Student: The target is mitochondrial glutaredoxin-2: MGNALWTRPPDTAEGEYVRDTVASNCVVIFSKTACPYCTMAKRAFDEIGARYLAVELDRRADGRALQQALALATGARTVPQVFVNGRCIGGGTETQRLSQQGRLAALVAKCRLPDAGTANAEAAGAER

The starting binder is a nanobody, numbered sequentially along its chain: QVQLQESGGGLVQAGGSLRLSCAASGSFFSFDPMGWYRQAPGKEREFVAGIGPLGGTNYADSVKGRFTISRDNDTVYLQMNSLKPEDTAVYYCAAWEKVFSFREEDAAYWGQGTQVTVSS

Predicted structure:
Amino acid sequence: MGNALWTRPPDTAEGEYVRDTVASNCVVIFSKTACPYCTMAKRAFDEIGARYLAVELDRRADGRALQQALALATGARTVPQVFVNGRCIGGGTETQRLSQQGRLAALVAKCRLPDAGTANAEAAGAER
Amino acid sequence: QVQLQESGGGLVQAGGSLRLSCAASGSFFSFDPMGWYRQAPGKEREFVAGIGPLGGTNYADSVKGRFTISRDNDTVYLQMNSLKPEDTAVYYCAAWEKVFSFREEDAAYWGQGTQVTVSS
Repeated sequence: MGNALWTRPPDTAEGEYVRDTVASNCVVIFSKTACPYCTMAKRAFDEIGARYLAVELDRRADGRALQQALALATGARTVPQVFVNGRCIGGGTETQRLSQQGRLAALVAKCRLPDAGTANAEAAGAER
Repeated sequence: QVQLQESGGGLVQAGGSLRLSCAASGSFFSFDPMGWYRQAPGKEREFVAGIGPLGGTNYADSVKGRFTISRDNDTVYLQMNSLKPEDTAVYYCAAWEKVFSFREEDAAYWGQGTQVTVSS
């Protein structure tokens, strides 16, 4: 066995979901519905007219497993965790800062992934 | 594109300490994961430590408890304590464009390397 490091990306269904979701949608917010910092992140995208996919961890049966998969991948157990064009840009505060700097709109404009607005509504609705 | 510049290598006695730095410049997005690999003469390059976009860390078993990775914006640091002769290697800084891997083959950018030599 040579020297190979895996980050701890899970080889579970939850890890695959996280990887696939982030790779397939321009803006993904792993979120909880009553979280003020999650609202902050969502507002930042609303203000620039960008659609996002919100994965509401508190509305899913697998929410804790997904949160664990995220923590292994990013090192944080907190929400929100925000991804743009397949890359983590941080949480609510970091997203707001990028918006205030005008950089959030620029990141979204470079997306080569589908706009997640319609998918977000369907995914969130299915959990309710 | 992205340029990675290591510094802080050198010669140190066993049991000593060194602190490596790696500054990223160019079009680097400061949220990308960064980390360190090392290569001793005649051996394959091996992972040492990595730090993710939200501050999560990962360490090779051989360095846990002795090495600490940290990050300040576009600069990553590796504090190396209790150094052993087997830590002698060229240490390479690496950066990834994907948050879910520190694998050697997935690294998008590499530094030129800095020599660390631990004498007995």

Where do they meet?

Tutor: The binder's CDR1 lies against target R87, I89 and L107, CDR2 around target Q81 and C88, and CDR3 against target T7, V18, R19, V22 and F83. Every structure and binding outcome here is computed, and none is measured. Each mutant is compared with the template, the best design so far.

Student: Do V99->I and F102->Y in CDR3 leave binding unchanged?

Tutor: No, predicted binding goes up, and this mutant becomes the template. The longer I99 keeps target F83 and trades C88 for T74. Y102 keeps target T7 and adds W6. Binder L54 also gains a backbone hydrogen bond to target T74. Either replacement could be responsible.

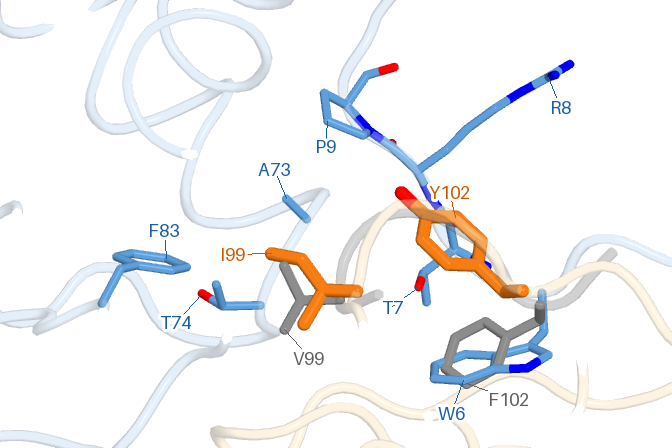
V99->I and F102->Y near target W6, T7, T74 and F83, with old side chains gray, new ones orange and target residues blue. Throughout, dashed lines are the polar contacts of just the one model drawn; only those that persist from model to model count as bonds in the text.

Student: Does a mutant with F29->V, G55->K and Y102->W retain, exceed or fall short of the template's binding?

Tutor: It is predicted to fall short, with no reliable pose. In the template, CDR1's F29 touches target R87, I89, L98 and L107, which valine may be too short to span. Lysine adds bulk in CDR2 near target T74, as tryptophan does beside W6 and T7, so the cause is unclear.

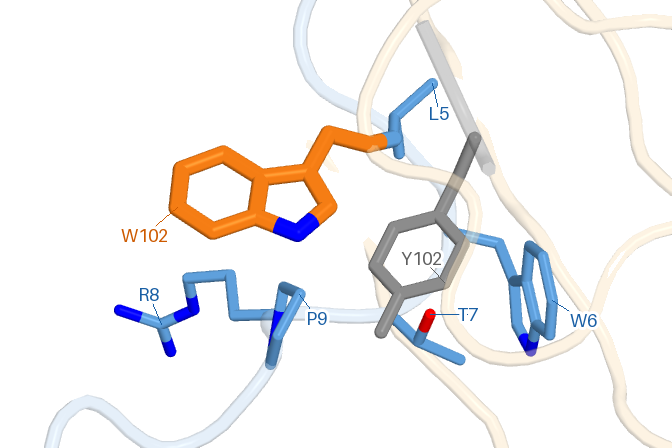
Y102->W beside target L5, W6 and T7.

Student: Should S30->Y and D32->I in CDR1, with G52->A in CDR2, be avoided?

Tutor: No, they boost predicted binding and are carried forward. S30 has no lasting contact, whereas Y30 lies against target V84, R87, I89 and L107. A52 settles on target T74, which glycine only grazes, and binder F31 gains a backbone hydrogen bond to target C88. These gains plausibly outweigh losing D32's salt bridge to target R87, for which I32 offers no substitute.

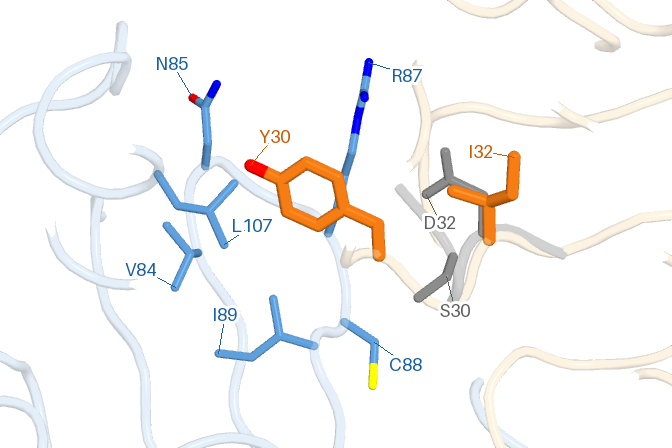
S30->Y and D32->I near target V84, R87, I89 and L107, with the old binder laid onto the new pose.

Student: How would you characterise the effect of A52->G and Y102->F?

Tutor: Very unfavourable: predicted binding suffers badly, and no dependable pose emerges. Both restore starting residues. One removes the methyl group resting on target T74, and the other removes the hydroxyl with which Y102 now bonds to the backbone of target A73. Either small group may help seat the binder.

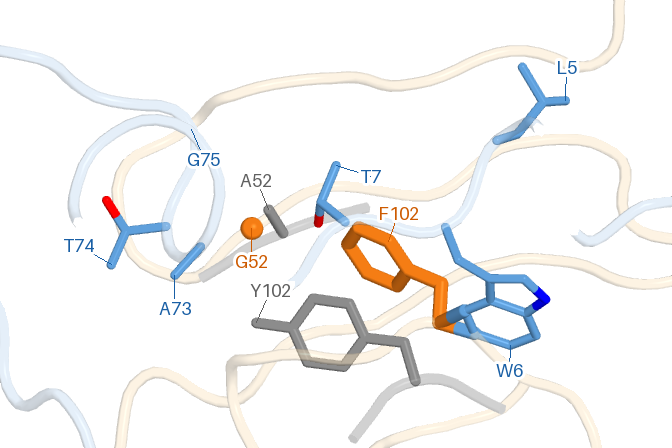
A52->G and Y102->F near target W6, A73 and T74.

Student: Would a mutant with A52->E, P53->Q and E105->G outcompete the template?

Tutor: No, it is expected to lose heavily, and its placement is uncertain. A52 and P53 both sit against target T74, with P53 also touching C88. Longer polar side chains may not fit there, and losing proline could loosen CDR2. E105, in CDR3, only brushes target M1, though glycine could alter that loop too.

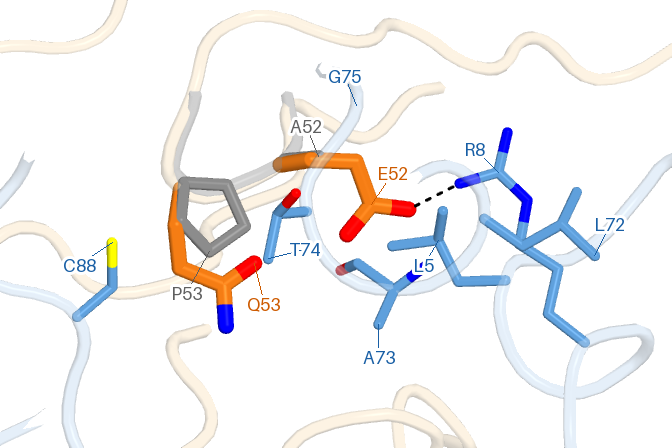
A52->E and P53->Q near target T74, G75 and C88.

Student: Are F31->Y, G50->R and F100->Q likely to make the binder stickier?

Tutor: No, it is predicted to be far less sticky, without a trustworthy pose. F100 covers target P9, P10, V18, R19 and A73, a largely nonpolar patch that probably suits glutamine poorly. Arginine may also crowd target W6, and tyrosine adds a hydroxyl where F31 meets target I89, G90 and E94.

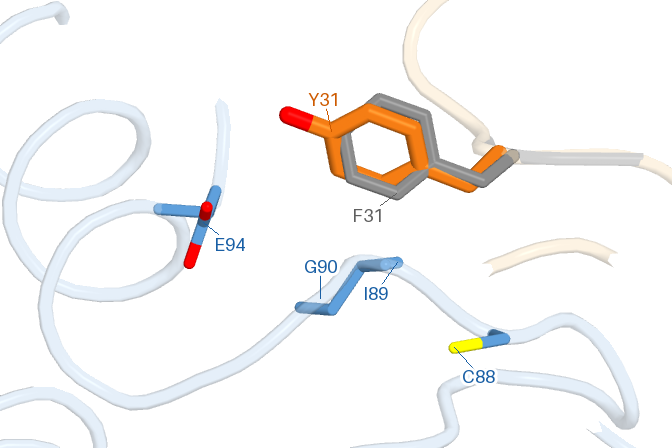
F31->Y beside target C88, I89, G90 and E94.

Student: Do F28->D and F31->I in CDR1 leave binding unchanged?

Tutor: No, modelled binding rises, giving a new template. F28 has no stable partner, while the negative D28 forms a salt bridge with target K110. I31 gives up target G90 and E94 but keeps I89 and the backbone bond to C88, so a ring seems unnecessary there.

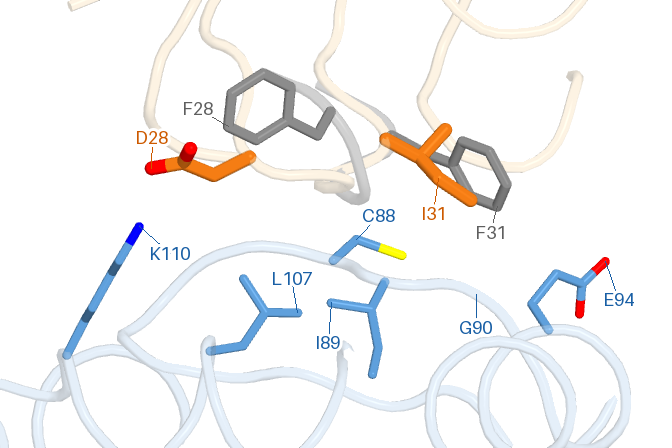
F28->D and F31->I near target C88, I89 and K110.

Student: With F29->H and I32->W, is the template's binding retained, exceeded or reduced?

Tutor: It is roughly retained in the prediction, so the template stays. Like phenylalanine, H29 rests on target L98 and R103, and it adds a hydrogen bond to that arginine. W32 reaches target R87, where I32 has no contact. Extra contacts need not pay, perhaps because these ones compete with water.

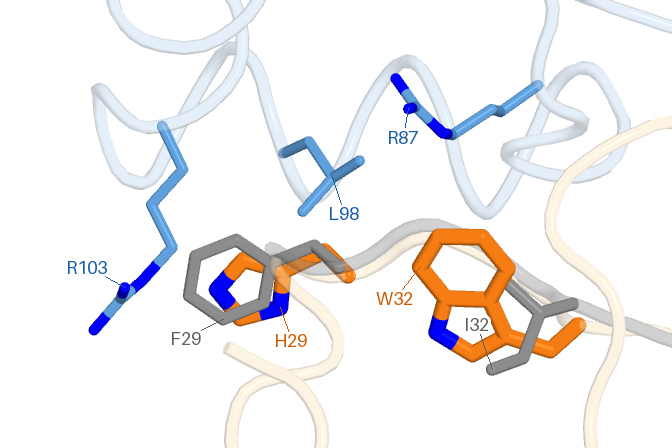
F29->H and I32->W near target R87, L98 and R103.

Student: Should Y30->F and G50->S be avoided?

Tutor: As a pair, yes: predicted binding drops. F30 keeps target R87, I89 and L107 but loses V84, including the hydrogen bond from tyrosine's hydroxyl to its backbone. S50, like glycine, hardly reaches target W6. The missing hydroxyl is a plausible cause, though CDR3 also loses contacts with target W6 and T7.

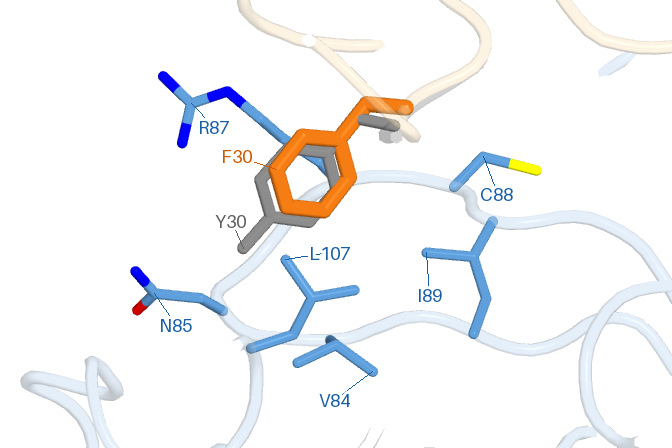
Y30->F beside target V84, R87, I89 and L107.

Student: What is the effect of I31->F, I51->Y and S101->I?

Tutor: Unfavourable: computed binding suffers. F31 regains target G90 and E94, while Y51 in CDR2 only skims target W6, as isoleucine does. Position 101 in CDR3 swaps faint contact with target L5 and P9 for faint contact with W6. The contacts do not explain the decline.

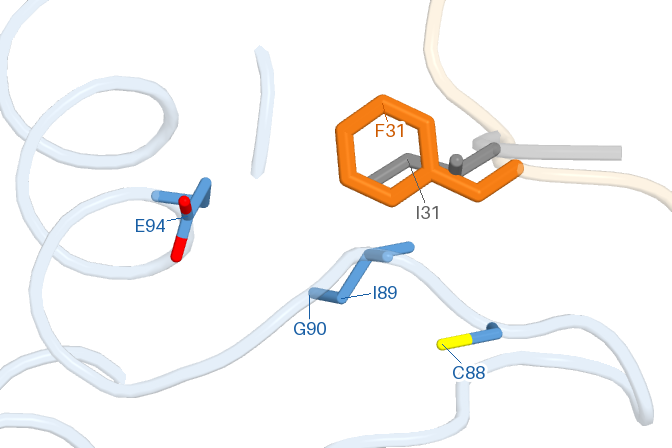
I31->F beside target I89, G90 and E94.

Student: Would a mutant with A52->N and N58->K in CDR2 outcompete the template?

Tutor: No, it is predicted to lose by a wide margin. N58 rests on target W6 and hydrogen-bonds to its backbone, whereas K58 merely brushes A4 and T7. N52 bonds to the backbone of target T74, but the pose shifts and binder Y30 leaves target V84. Lost anchoring at 58 or crowding at 52 could explain this.

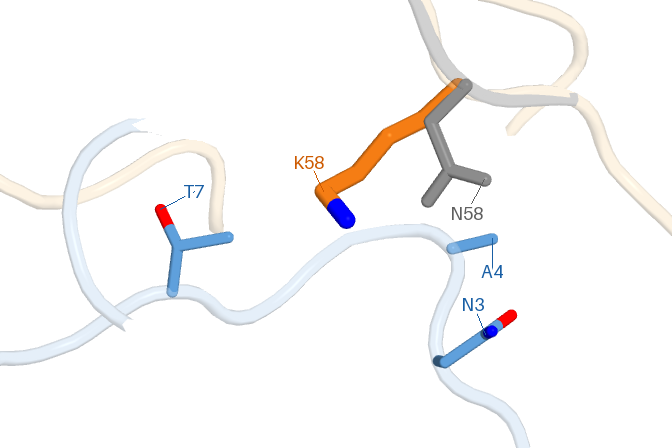
N58->K near target N3, A4 and T7, with the old binder laid onto the new pose.

Student: Are D28->F and G50->L likely to make the binder stickier?

Tutor: Yes, stickier by prediction, and this becomes the template. F28 gives up the salt bridge and only grazes target L107 and K110. L50, however, supplies a nonpolar side chain against target L5. Binder A52 and N58 also engage L5, while several contacts with target W6 disappear. I infer that this repacking matters more than the salt bridge.

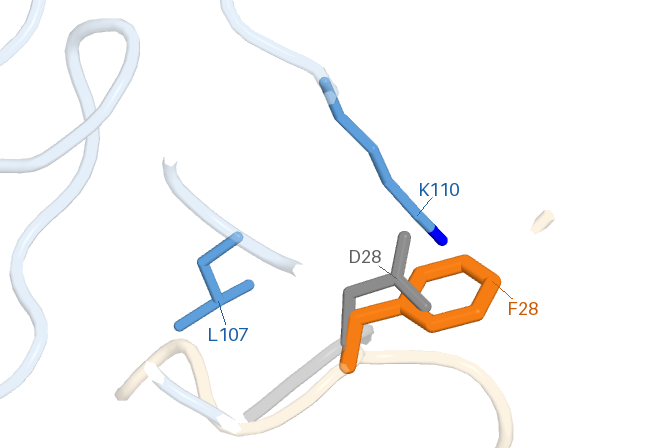
D28->F beside target L107 and K110.

Student: Do L54->I in CDR2 and S101->A in CDR3 leave binding unchanged?

Tutor: No, predicted binding falls sharply. I54 keeps leucine's contacts with target T74, A76, Q81 and C88, including the backbone bond. A101 loses serine's contacts with target R8 and P9, and binder F100 leaves target V22. CDR3 may be less well seated, although isoleucine's different branching could also matter.

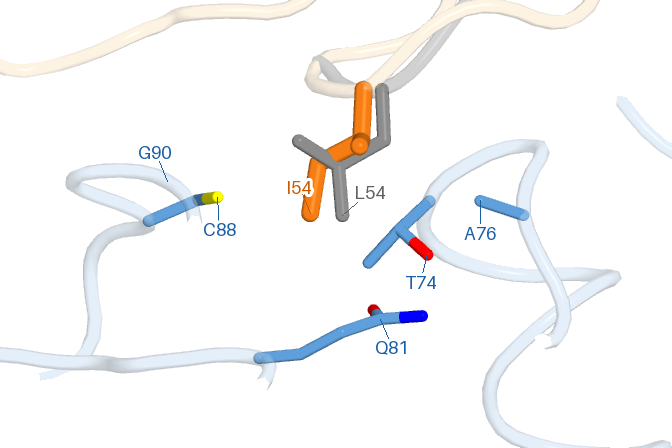
L54->I among target T74, A76, Q81 and C88.

Student: Does a mutant with I31->D, G56->P and I99->W retain, exceed or fall short of the template's binding?

Tutor: It is expected to fall far short, with no convincing pose. Aspartate puts a charge where I31 meets target I89, and tryptophan may overfill I99's space against target A73 and F83. G56 has little contact, but proline could distort CDR2. Any of these might suffice.

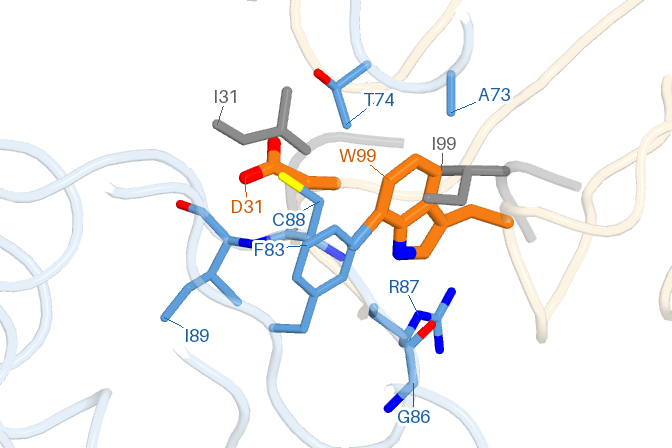
I31->D and I99->W near target A73, F83, C88 and I89.

Student: Should F100->I and R103->P in CDR3 be avoided?

Tutor: Together, yes: modelled binding drops steeply. I100 keeps target R19 but loses V22. Binder R103 lies along target R8 and P9, whereas proline touches W6 instead. The pose shifts and CDR2 loses contacts with target L5, suggesting that changes in CDR3 can unsettle a neighbouring loop.

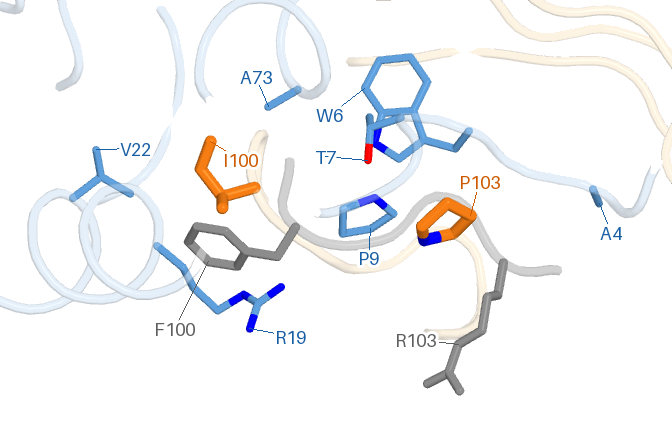
F100->I and R103->P near target W6, P9, R19 and V22.

Student: How would you characterise F28->E with R103->K?

Tutor: Unfavourable: predicted binding weakens. E28 forms a salt bridge to target K110, which F28 hardly touches. Binder K103 keeps the positive charge but loses the packing on target R8 and P9, and CDR2 again loses contacts with target L5. Arginine's broad, flat tip may matter more than charge alone.

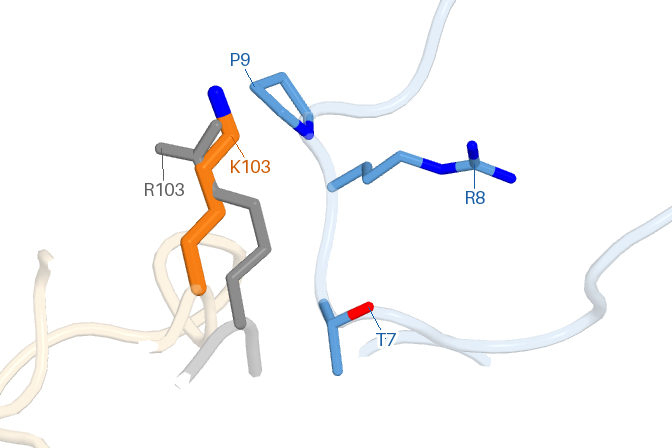
Binder R103->K beside target T7, R8 and P9.

Student: Would a mutant with F28->R and Y30->F outcompete the template?

Tutor: No, it is predicted to lose badly. R28 finds no lasting partner and may be repelled by target K110. F30 again loses target V84, and binder A52 and N58 lose contacts with target L5. Both mutants carrying F30 fare poorly, though neither isolates it.

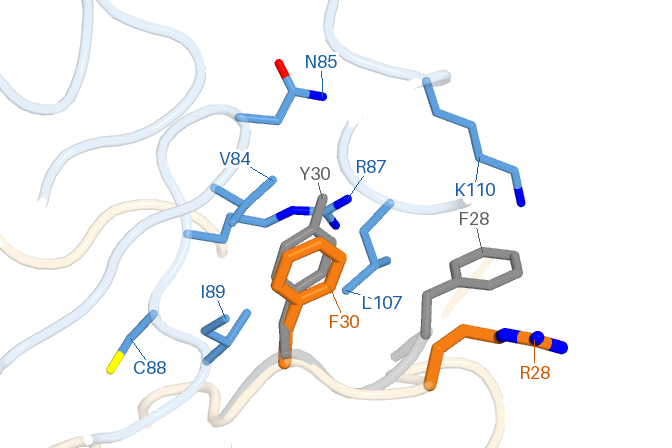
F28->R and Y30->F near target V84, I89, L107 and K110.

Student: Which design is best overall?

Tutor: The template that emerges from D28->F and G50->L: QVQLQESGGGLVQAGGSLRLSCAASGSFFYIIPMGWYRQAPGKEREFVALIAPLGGTNYADSVKGRFTISRDNDTVYLQMNSLKPEDTAVYYCAAWEKIFSYREEDAAYWGQGTQVTVSS

It carries S30->Y, F31->I, D32->I, G50->L, G52->A, V99->I and F102->Y. It is predicted to bind far better than the starting design, with a confidently modelled interface.

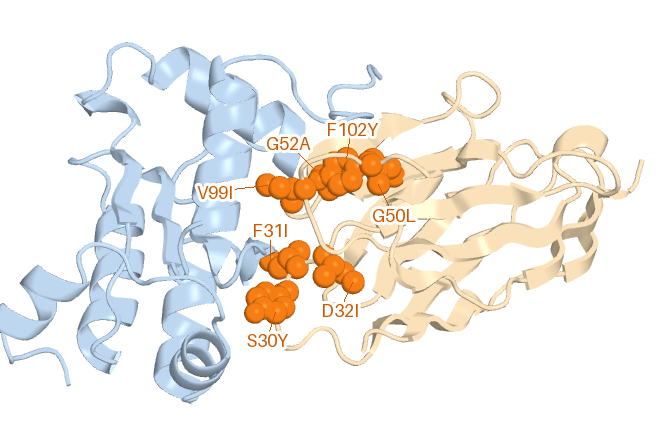
The whole final complex, with the target pale blue, the binder pale orange and side chains that differ from the start as orange spheres.

Student: What does this target want from a binder?

Tutor: The predictions favour nonpolar packing supported by hydrogen bonds to the target's backbone, though every mutant combines replacements, so individual preferences are inferred.

In CDR1, they favour a ring at 29 against target L98 and R103, tyrosine at 30 reaching target V84, and isoleucine at 31 on target I89, with its backbone bonded to C88. In CDR2, they favour leucine at 50 on target L5, a small alanine at 52 with P53 and L54 around target T74, and N58 bonding to the target's N-terminal backbone. In CDR3, they favour I99 on target F83, F100 on R19 and V22, S101 and R103 along target R8 and P9, and Y102 bonding to target A73.

They disfavour long or polar residues at 52 and 53, charge at 31, lysine at 58, smaller residues at 100, and losing either tyrosine's hydroxyl. Salt bridges to target R87 and K110 appear dispensable, and are probably not worth sacrificing this packing for.